# Side-chain changes at the interface between a minibinder and a bacterial acetyltransferase

## The starting design and its pose

The starting design is a 75-residue minibinder that lays its β-strands and an extended C-terminal tail against a bacterial ribosomal-protein-alanine acetyltransferase. All structures and binding effects described here come from computation rather than measurement.

Target sequence: MTLSPLTQNDCSRASLLHQEVFFKGWSEIDFLDLLKEPHIHGLKITENGVLTSYILWRVVEDEAEILTLVVTPFFQKKGQGSQLLHELTNHLIQNGVSYLFIEVAEDNMAGRAFYERHSFLFRNKRPKYYRREGNNLVAALNLSKRLL

Starting binder sequence: MDLRRVAEEIARRLRAALPDARAAKLRRRPDGTKFPVIKADYESGGRRRLLYIALDERGRLRVVVYPRRPAQTAV

Folding the sequences together gives this model.
């Protein structure tokens, strides 16, 4: 298991994993565009050279926002998400970032439990935000964690 | 010049034009000085956008627009 930066060389694999896991997963071009931005950063975990999980975030001034946190289905619920979040949090604290934000779909029970377990607190709810099959729309829960 | 008053006026004008815009939040820099951060979520041409208005590292007003995608978590 290796923890390292997510770079432009990872975008094809990151896209495949994202599309495997999510209804409207992101394309390779989406990842390339994100990683070109100077305020967007990423961390990945590889097992025997294979990408298994990653986190992307944006930093503006003293705030950070998680853009995506993904673990391949085989490795889910085995601590890789917590490892990525812990490393991100330590990095942000060392760089003087005071707040970390995340949007999570209301119907994403595992994601909600994960962030609540890591001391993220509810802030507000945005209705009709995530698209699901059949033109169904699901609310987003906006969560935050104070780091400093 | 009071940067808080400037930020409040910008936020007010954004809400008038972009009803979904969120008001500015003032954040402290590590040296204790406050700076404005204005965030606005909006939709244009069927695409979500995120507008940030903040001071850059040189003290200039920075206006940046990012594509906004709903965040995705699977752990």
């Amino acid at each position: 298991m290796t923890l390292s930066p997510l770079t432009q060389n990872d975008c094809s694999r990151a896209s495949l994993l994202h599309q495997e896991v999510f209804f409207k997963g992101w394309s390779e071009i989406d990842f390339l565009d994100l990683l070109k931005e100077p305020h967007i950063h990423g961390l990945k975990i590889t097992e025997n050279g294979v990408l298994t999980s990653y986190i992307l975030w944006r930093v503006v001034e003293d705030e950070a926002e998680i853009l995506t946190l993904v673990v391949t289905p085989f490795f889910q619920k085995k601590g890789q998400g917590s490892q990525l979040l812990h490393e991100l949090t330590n990095h942000l604290i060392q760089n003087g970032v005071s707040y970390l934000f995340i949007e999570v779909a209301e119907d994403n029970m595992a994601g909600r439990a994960f962030y609540e377990r890591h001391s993220f607190l509810f802030r507000n709810k945005r209705p009709k935000y995530y698209r699901r099959e059949g033109n169904n729309l699901v609310a987003a829960l906006n969560l935050s964690k104070r780091l400093l | 010049m009071d940067l808080r008053r400037v930020a409040e006026e910008i936020a007010r004008r954004l809400r008038a034009a972009l009803p979904d815009a969120r008001a500015a939040k003032l954040r402290r820099r590590p040296d204790g000085t406050k700076f404005p951060v204005i965030k606005a979520d909006y939709e244009s041409g069927g695409r979500r956008r995120l507008l940030y208005i903040a001071l850059d590292e040189r003290g200039r007003l920075r206006v940046v627009v990012y594509p906004r995608r709903p965040a995705q978590t699977a752990v």

The binder's strands face the target's Val60 and the acidic run of Glu61, Asp62 and Glu63. A binder loop then offers Arg68 and Arg69 to further carboxylates. The tail, Gln72 to Val75, pairs its backbone with the target strand around Leu69 and ends among hydrophobic side chains. Each variant is compared with the working design, the best so far, and every swapped residue belongs to the binder.

## The tail and the strand surface

With asparagine in place of Tyr52, leucine in place of Arg69 and glutamate in place of Thr73, predicted affinity falls. In the working design, Tyr52 rests on target Val60, Arg69 pairs with target Asp30, and Thr73 hydrogen-bonds to target Tyr115. The variant has no reliable pose, so the loss of any of these could be responsible.

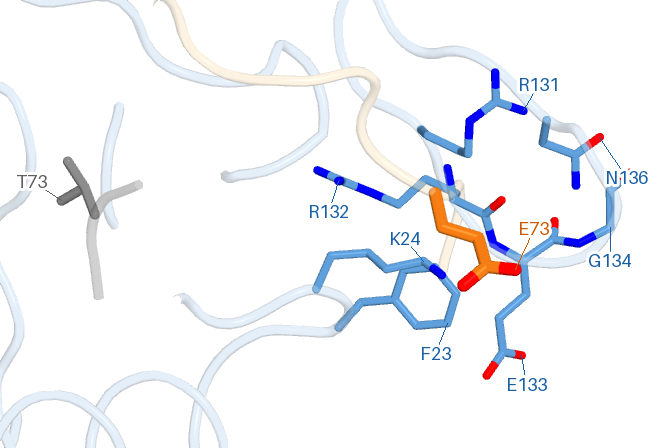
Glutamate in place of Thr73, with the variant overlaid on the earlier pose and target Phe23, Lys24 and Arg131 drawn (old side chain gray, new orange, target blue). Here and below, any dashes link polar atoms that lie close in one sampled model; a bond that most other predictions lack is treated as absent in the text.

Tryptophan in place of Arg69, asparagine in place of Gln72, valine in place of Ala74 and serine in place of Val75 are together predicted to be highly detrimental. No dependable complex emerges. Tryptophan cannot keep the salt bridge to target Asp30, and polar serine seems ill suited to target Leu69, Val71 and Phe114, though the effects cannot be separated.

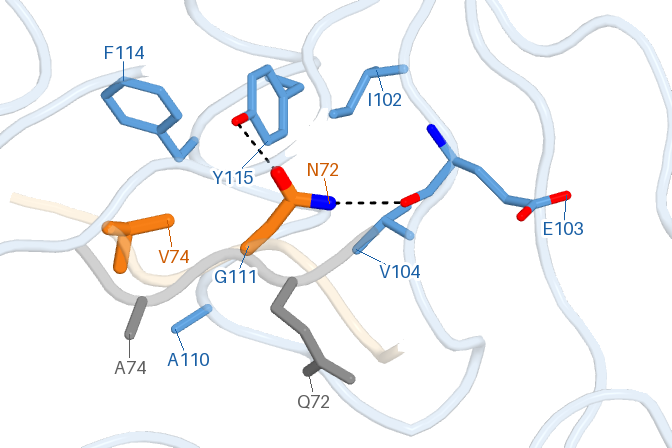
Asparagine in place of Gln72 and valine in place of Ala74, with target Glu103, Phe114 and Tyr115.

A variant with tryptophan in place of Asp41, phenylalanine in place of Arg48 and tyrosine in place of Leu55 is predicted to bind more loosely than the working design. Its placement is uncertain. These strand swaps remove a like charge near target Arg126, but also Asp41's salt bridge to that arginine, and the added aromatic bulk may be hard to accommodate.

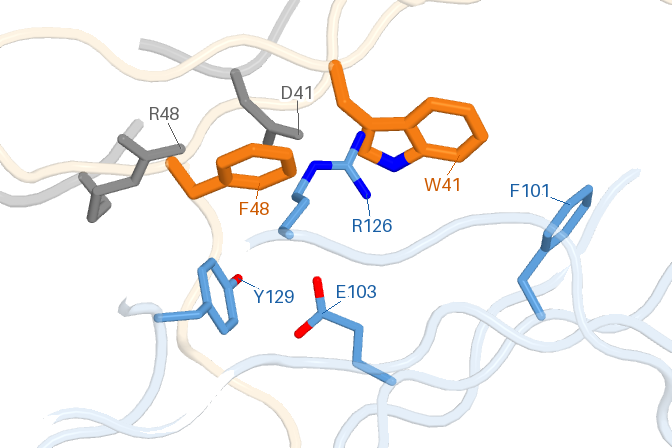
Phenylalanine in place of Arg48 and tryptophan in place of Asp41, with target Phe101, Glu103, Arg126 and Tyr129.

With glycine in place of Asp20, methionine in place of Arg28, and leucine in place of both Arg62 and Ala74, the binder is expected to bind about as tightly. Asp20 and Arg28 give up only glancing contacts, while Leu62 reaches target Val60. Leu74 keeps the tail's backbone bonds and extends its packing from target Phe22 to Val21 and Gln76. There is apparently room here, but the combination brings no net gain and is not kept.

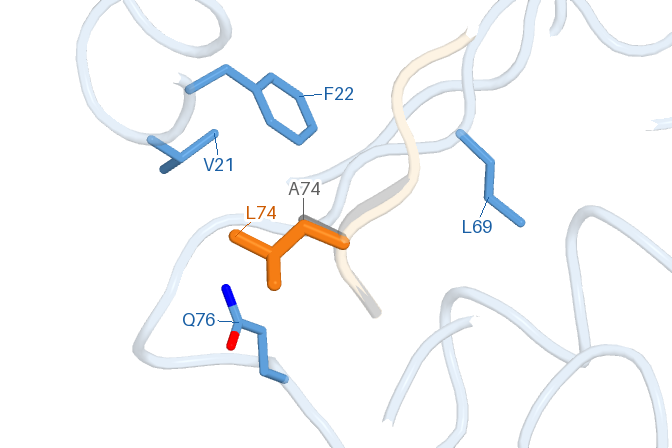
Leucine in place of Ala74, with target Val21, Phe22, Leu69 and Gln76.

With threonine in place of Arg28, the modelled binder holds the target about as firmly. This first-strand arginine only grazes target Asp62, and threonine makes no lasting contact, so the charge appears dispensable. The starting sequence remains the working design.

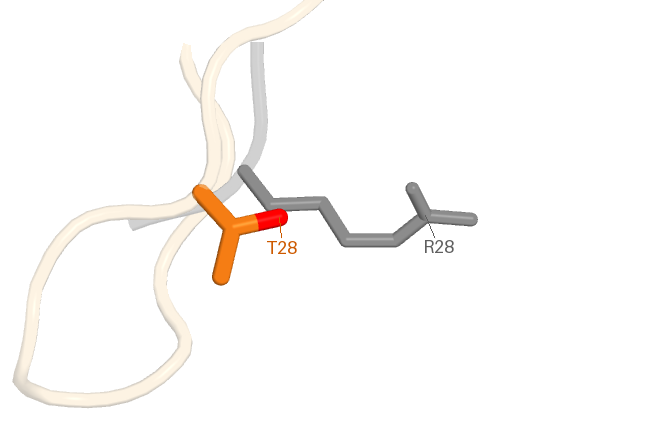
Threonine in place of Arg28, with the old binder overlaid on the new pose and no target residue near enough to draw.

## The acidic run and the loop before the tail

With arginine in place of both Pro30 and Pro70, tyrosine in place of Phe35 and phenylalanine in place of Tyr52, predicted affinity rises. Tyr35 still lies against target Glu61 and now has a hydroxyl to hydrogen-bond with it. Arg70 retains proline's packing on target Tyr129 and Tyr130 and adds a bond to the backbone of the former. Phe52 stays on target Val60, Arg30 finds no stable partner, and Gln72 loses its backbone bond to target Leu67. The new hydrogen bonds are plausible contributors, and all four swaps enter the working design.

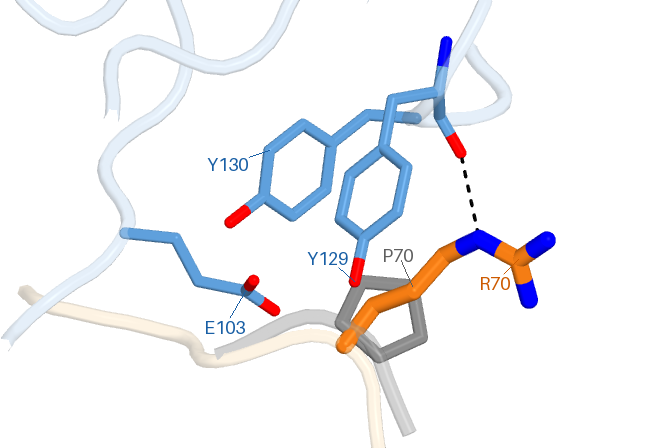
Arginine in place of Pro70, with target Glu103, Tyr129 and Tyr130.

Applied to this binder, arginine in place of Tyr35 is predicted to be detrimental. Despite its complementary charge, the arginine does not engage target Glu61, and tyrosine's packing and hydrogen bond both disappear. A rigid ring probably serves this second-strand position better than a flexible cation.

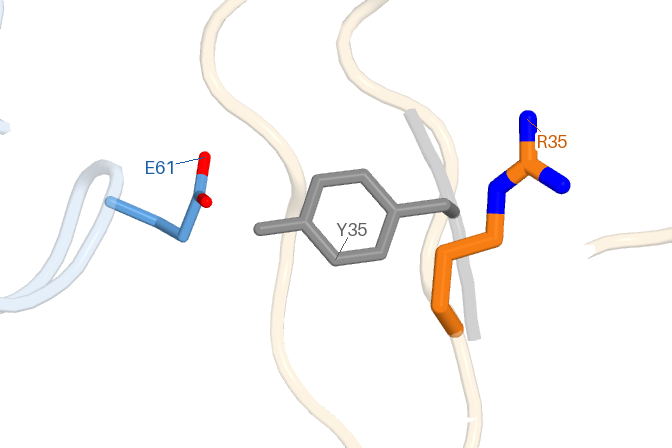
Arginine in place of Tyr35, with target Glu61.

Leucine in place of Lys39, lysine in place of Arg69 and glutamate in place of Gln72 give a complex predicted to be looser. Lys69 and Glu72 reproduce their predecessors' contacts, whereas Leu39 forfeits a salt bridge to target Glu63. That loss is a plausible cause, although binder Lys25 picks up the same glutamate, and the new charge at position 72 may carry its own cost.

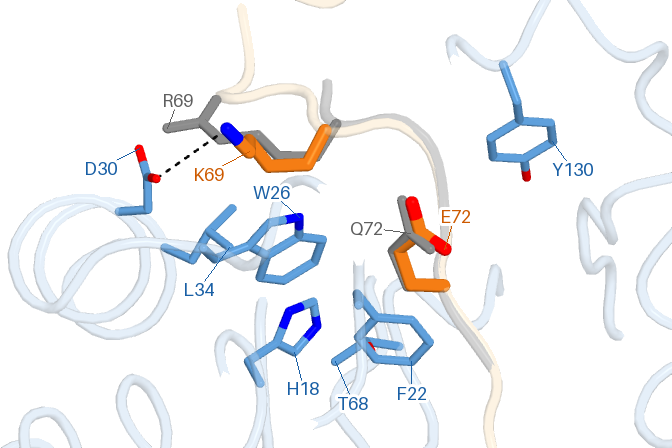
Glutamate in place of Gln72 and lysine in place of Arg69, with target His18, Phe22, Trp26 and Asp30.

## The terminal pocket and the central strands

With arginine in place of Val75, the binder is expected to bind far less tightly. Valine nestles among target Leu69, Val71 and Phe114 while its backbone bonds to target Lys77. This swap alone leaves no credible pose, suggesting that the hydrophobic pocket cannot accept a long, charged side chain.

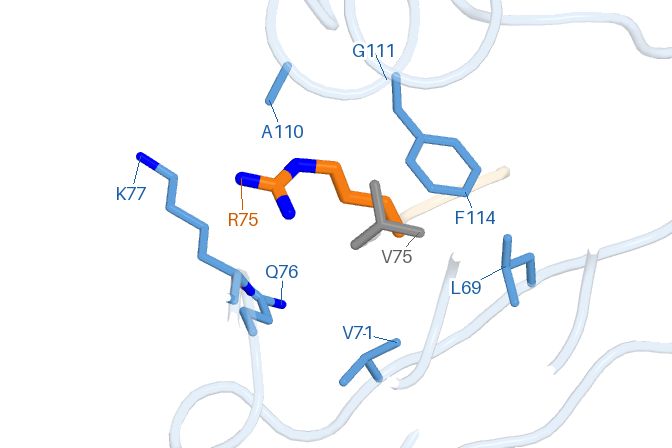
Arginine in place of Val75, with target Leu69, Val71, Lys77 and Phe114.

With methionine in place of Lys39, phenylalanine in place of both Arg68 and Arg70, and alanine in place of Val75, the modelled binder holds the target far less firmly. It cannot be placed reliably. The charges that pair with target Glu63, Glu65 and Glu103 are gone, and alanine probably underfills the terminal pocket.

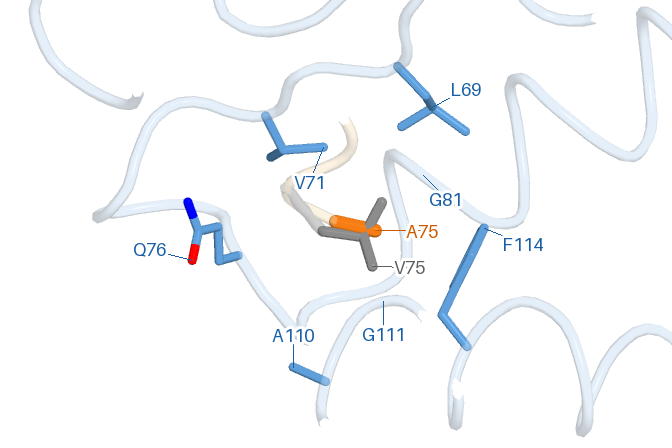
Alanine in place of Val75, with target Leu69, Val71 and Phe114.

With threonine in place of Val64, predicted affinity rises. Threonine keeps valine's branched, strand-favoring shape while adding a hydroxyl. Neither residue touches the target consistently from this fourth-strand position, so the contacts do not explain the gain. Thr64 joins the working design.

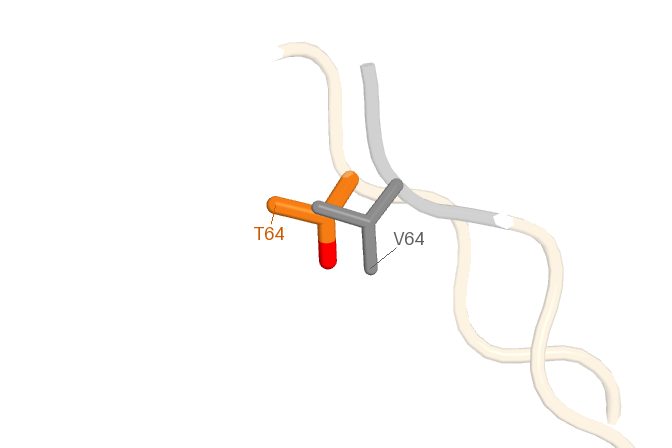
Threonine in place of Val64, with no target residue near enough to draw.

Phenylalanine in place of Pro19, valine in place of Ile38, tyrosine in place of Phe52 and lysine in place of Arg69 are together predicted to be highly detrimental. Positions 19 and 38 make no lasting contact before or after, and Tyr52 and Lys69 keep the existing partners. Binder Leu26 and Arg27 lose some of their hold on the acidic run, which may reflect an indirect change in shape, but the swapped residues' own contacts do not explain so large a fall.

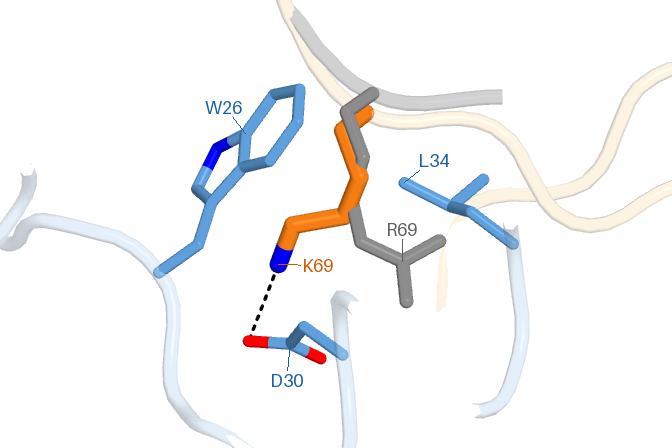
Lysine in place of Arg69, with target Trp26, Asp30 and Leu34.

## The charged surfaces around the strands

A variant with tyrosine in place of both Leu26 and Arg29, glutamine in place of Arg48 and leucine in place of Ala71 is predicted to bind far more loosely. In the working design, Leu26 and Arg29 lie along the acidic run, Arg48 pairs with target Glu103, and Ala71 bonds through its backbone to target Glu103 and Tyr130. Leucine may crowd that close approach, but without a trustworthy pose no single swap can be blamed.

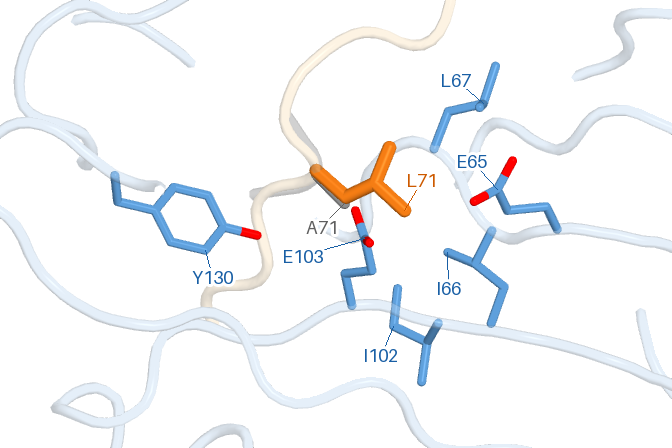
Leucine in place of Ala71, with target Glu65, Leu67, Glu103 and Tyr130.

With phenylalanine in place of Arg47, tyrosine in place of Pro67, tryptophan in place of Arg68 and histidine in place of Val75, the binder is expected to bind far less tightly. Its pose is unresolved. Aromatic rings cannot replace the salt bridges from Arg47 to target Asp30 and Asp33, or from Arg68 to target Glu65 and Glu103, and histidine may be too large or polar for the terminal pocket.

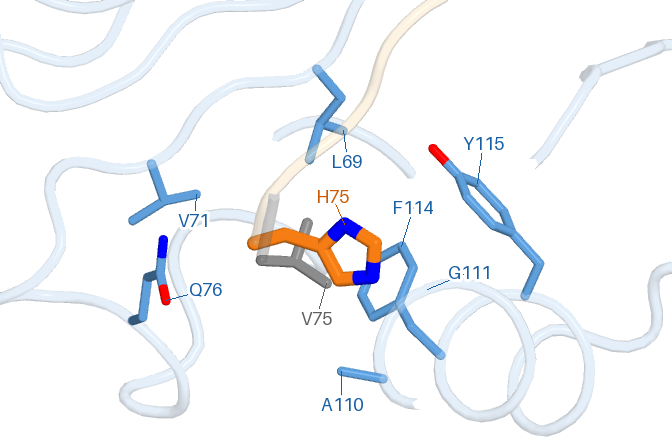
Histidine in place of Val75, with target Leu69, Val71 and Phe114.

With alanine in place of Asp20, the modelled binder holds the target far less firmly. This loop aspartate now forms a salt bridge with target Arg126, which alanine cannot make. The earlier variant containing Gly20 is neutral, but there the aspartate it replaces only brushes the arginine. The charge therefore seems to matter once the pair has formed.

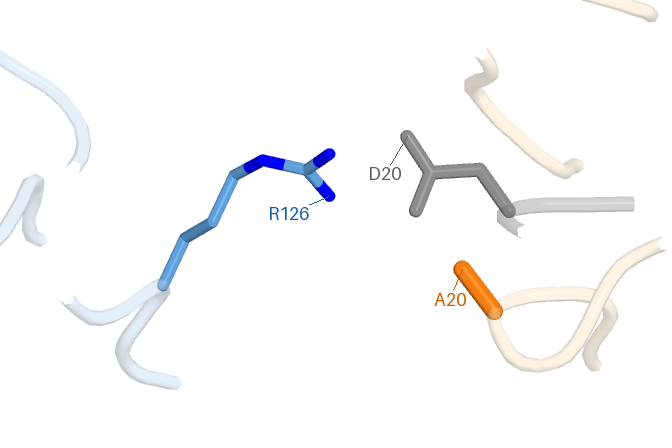
Alanine in place of Asp20, with target Arg126.

With glutamine in place of Arg27, predicted affinity falls steeply. From the first strand, arginine makes a salt bridge and backbone bonds with target Asp62 and hydrogen-bonds to target Gly96 and Ser98. Glutamine still touches target Asp62 and bonds to target Glu63, but the original network is lost, probably because it needs arginine's charge and reach.

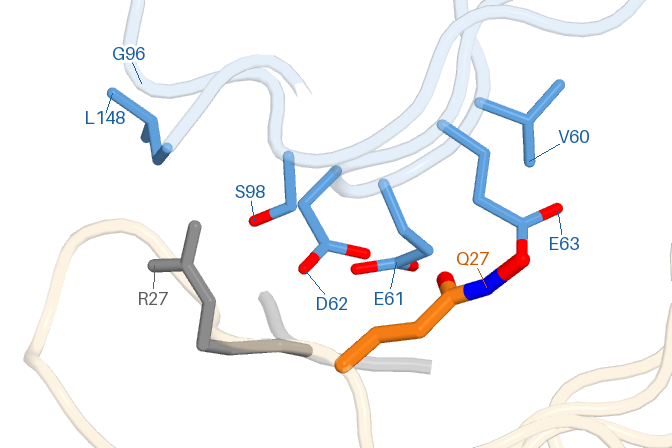
Glutamine in place of Arg27, with target Asp62, Glu63, Gly96 and Ser98.

Applied together, proline in place of both Lys34 and Arg48 and alanine in place of Pro36 are predicted to be beneficial. None of the new residues engages the target steadily. Removing Arg48 from the third strand sacrifices contacts with target Glu103 and Tyr129, but also takes a positive charge away from target Arg126. The pose shifts, and binder Arg27 now pairs with target Glu63 and lies against target Tyr99. The gain may come from this reseating, and all three swaps are carried forward.

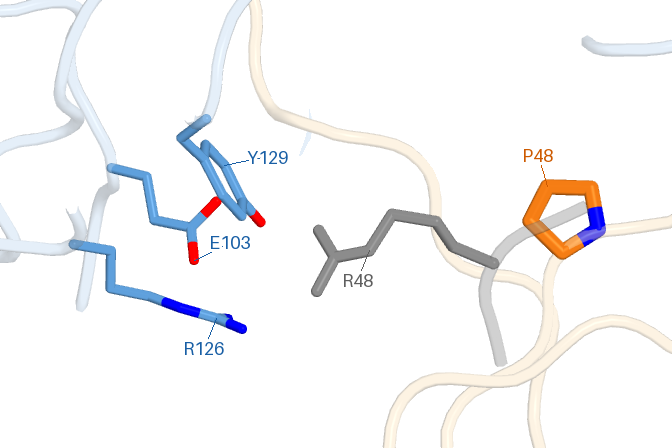
Proline in place of Arg48, with target Glu103, Arg126 and Tyr129.

A variant with lysine in place of Tyr35, valine in place of both Arg49 and Thr73, and methionine in place of Ala74 is predicted to bind far more loosely. No convincing pose remains. The swaps remove the groups that bond to target Glu63, Asp33 and Tyr115. Since leucine fits at position 74 in an earlier variant, these polar losses seem likelier causes than methionine's size.

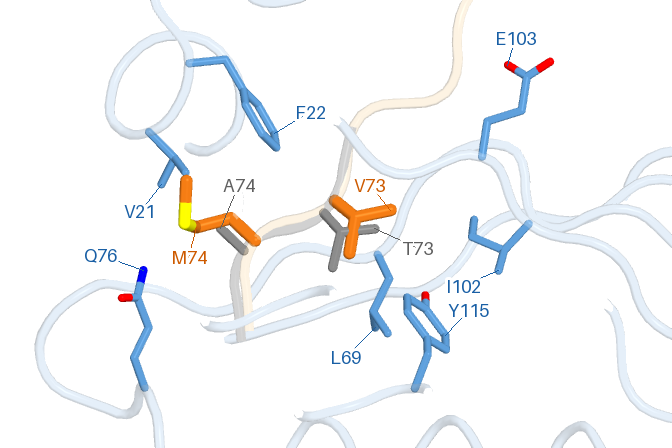
Methionine in place of Ala74 and valine in place of Thr73, with target Phe22, Leu69 and Tyr115.

With glutamate in place of Arg29, asparagine in place of Tyr66, alanine in place of Arg68 and tyrosine in place of Arg70, the binder is expected to bind far less tightly. The complex is poorly defined. Glu29 would probably repel the arginine's former partners, target Glu61 and Asp62. The variant also lacks Arg68's salt bridges and the ring that covers target Arg58 and Val60.

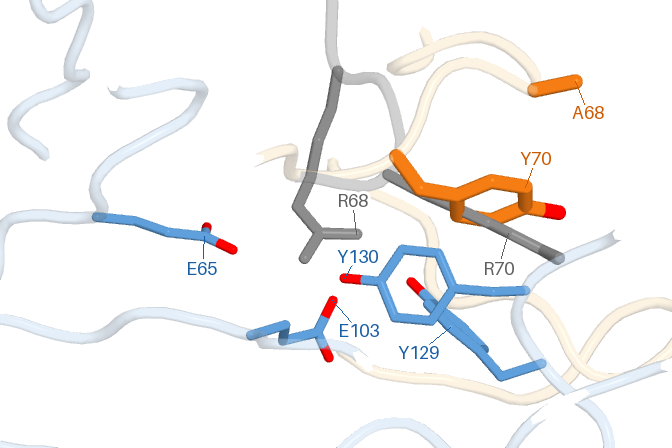
Tyrosine in place of Arg70 and alanine in place of Arg68, with target Glu65, Glu103, Tyr129 and Tyr130.

## The interface as a whole

The best design carries Arg30, Pro34, Tyr35, Ala36, Pro48, Phe52, Thr64 and Arg70. Its interface is modelled with confidence, and it is predicted to bind far better than the start.

Final binder sequence: MDLRRVAEEIARRLRAALPDARAAKLRRRRDGTPYAVIKADYESGGRPRLLFIALDERGRLRVTVYPRRRAQTAV

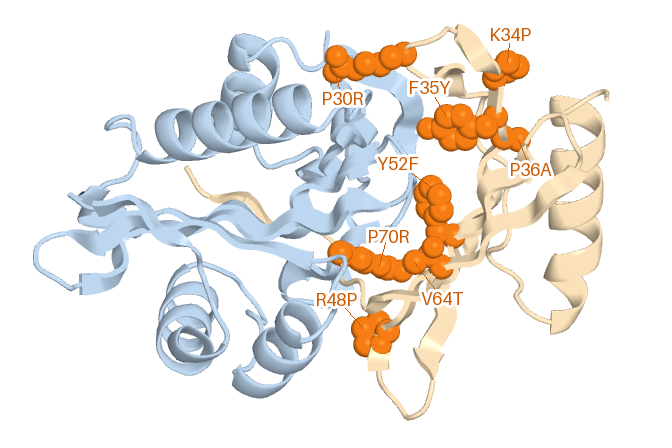
The final complex, with the target pale blue, the binder pale orange and side chains that differ from the start as orange spheres.

The predictions favor a tail that pairs with the target's backbone and ends in a compact hydrophobic residue, Val75, where arginine is strongly disfavored. They also favor Arg27 and Tyr35 at the acidic run, Asp20 opposite target Arg126, and Thr64, which in the final pose rests on target His39 and Val60. Each of these side-chain preferences is supported by a single swap.

Combined swaps suggest, less certainly, keeping positive charge at binder positions 29, 68 and 69, arginine at 70, a small residue at 71, a hydroxyl at 73, and aromatic rings at 52 and 66. The predictions generally discourage trading salt bridges for hydrophobic bulk, although the bridge from Arg48 is expendable in the shifted pose. Nor does positive charge suffice near the target's acids: it appears useful only where the side chain can settle against a partner.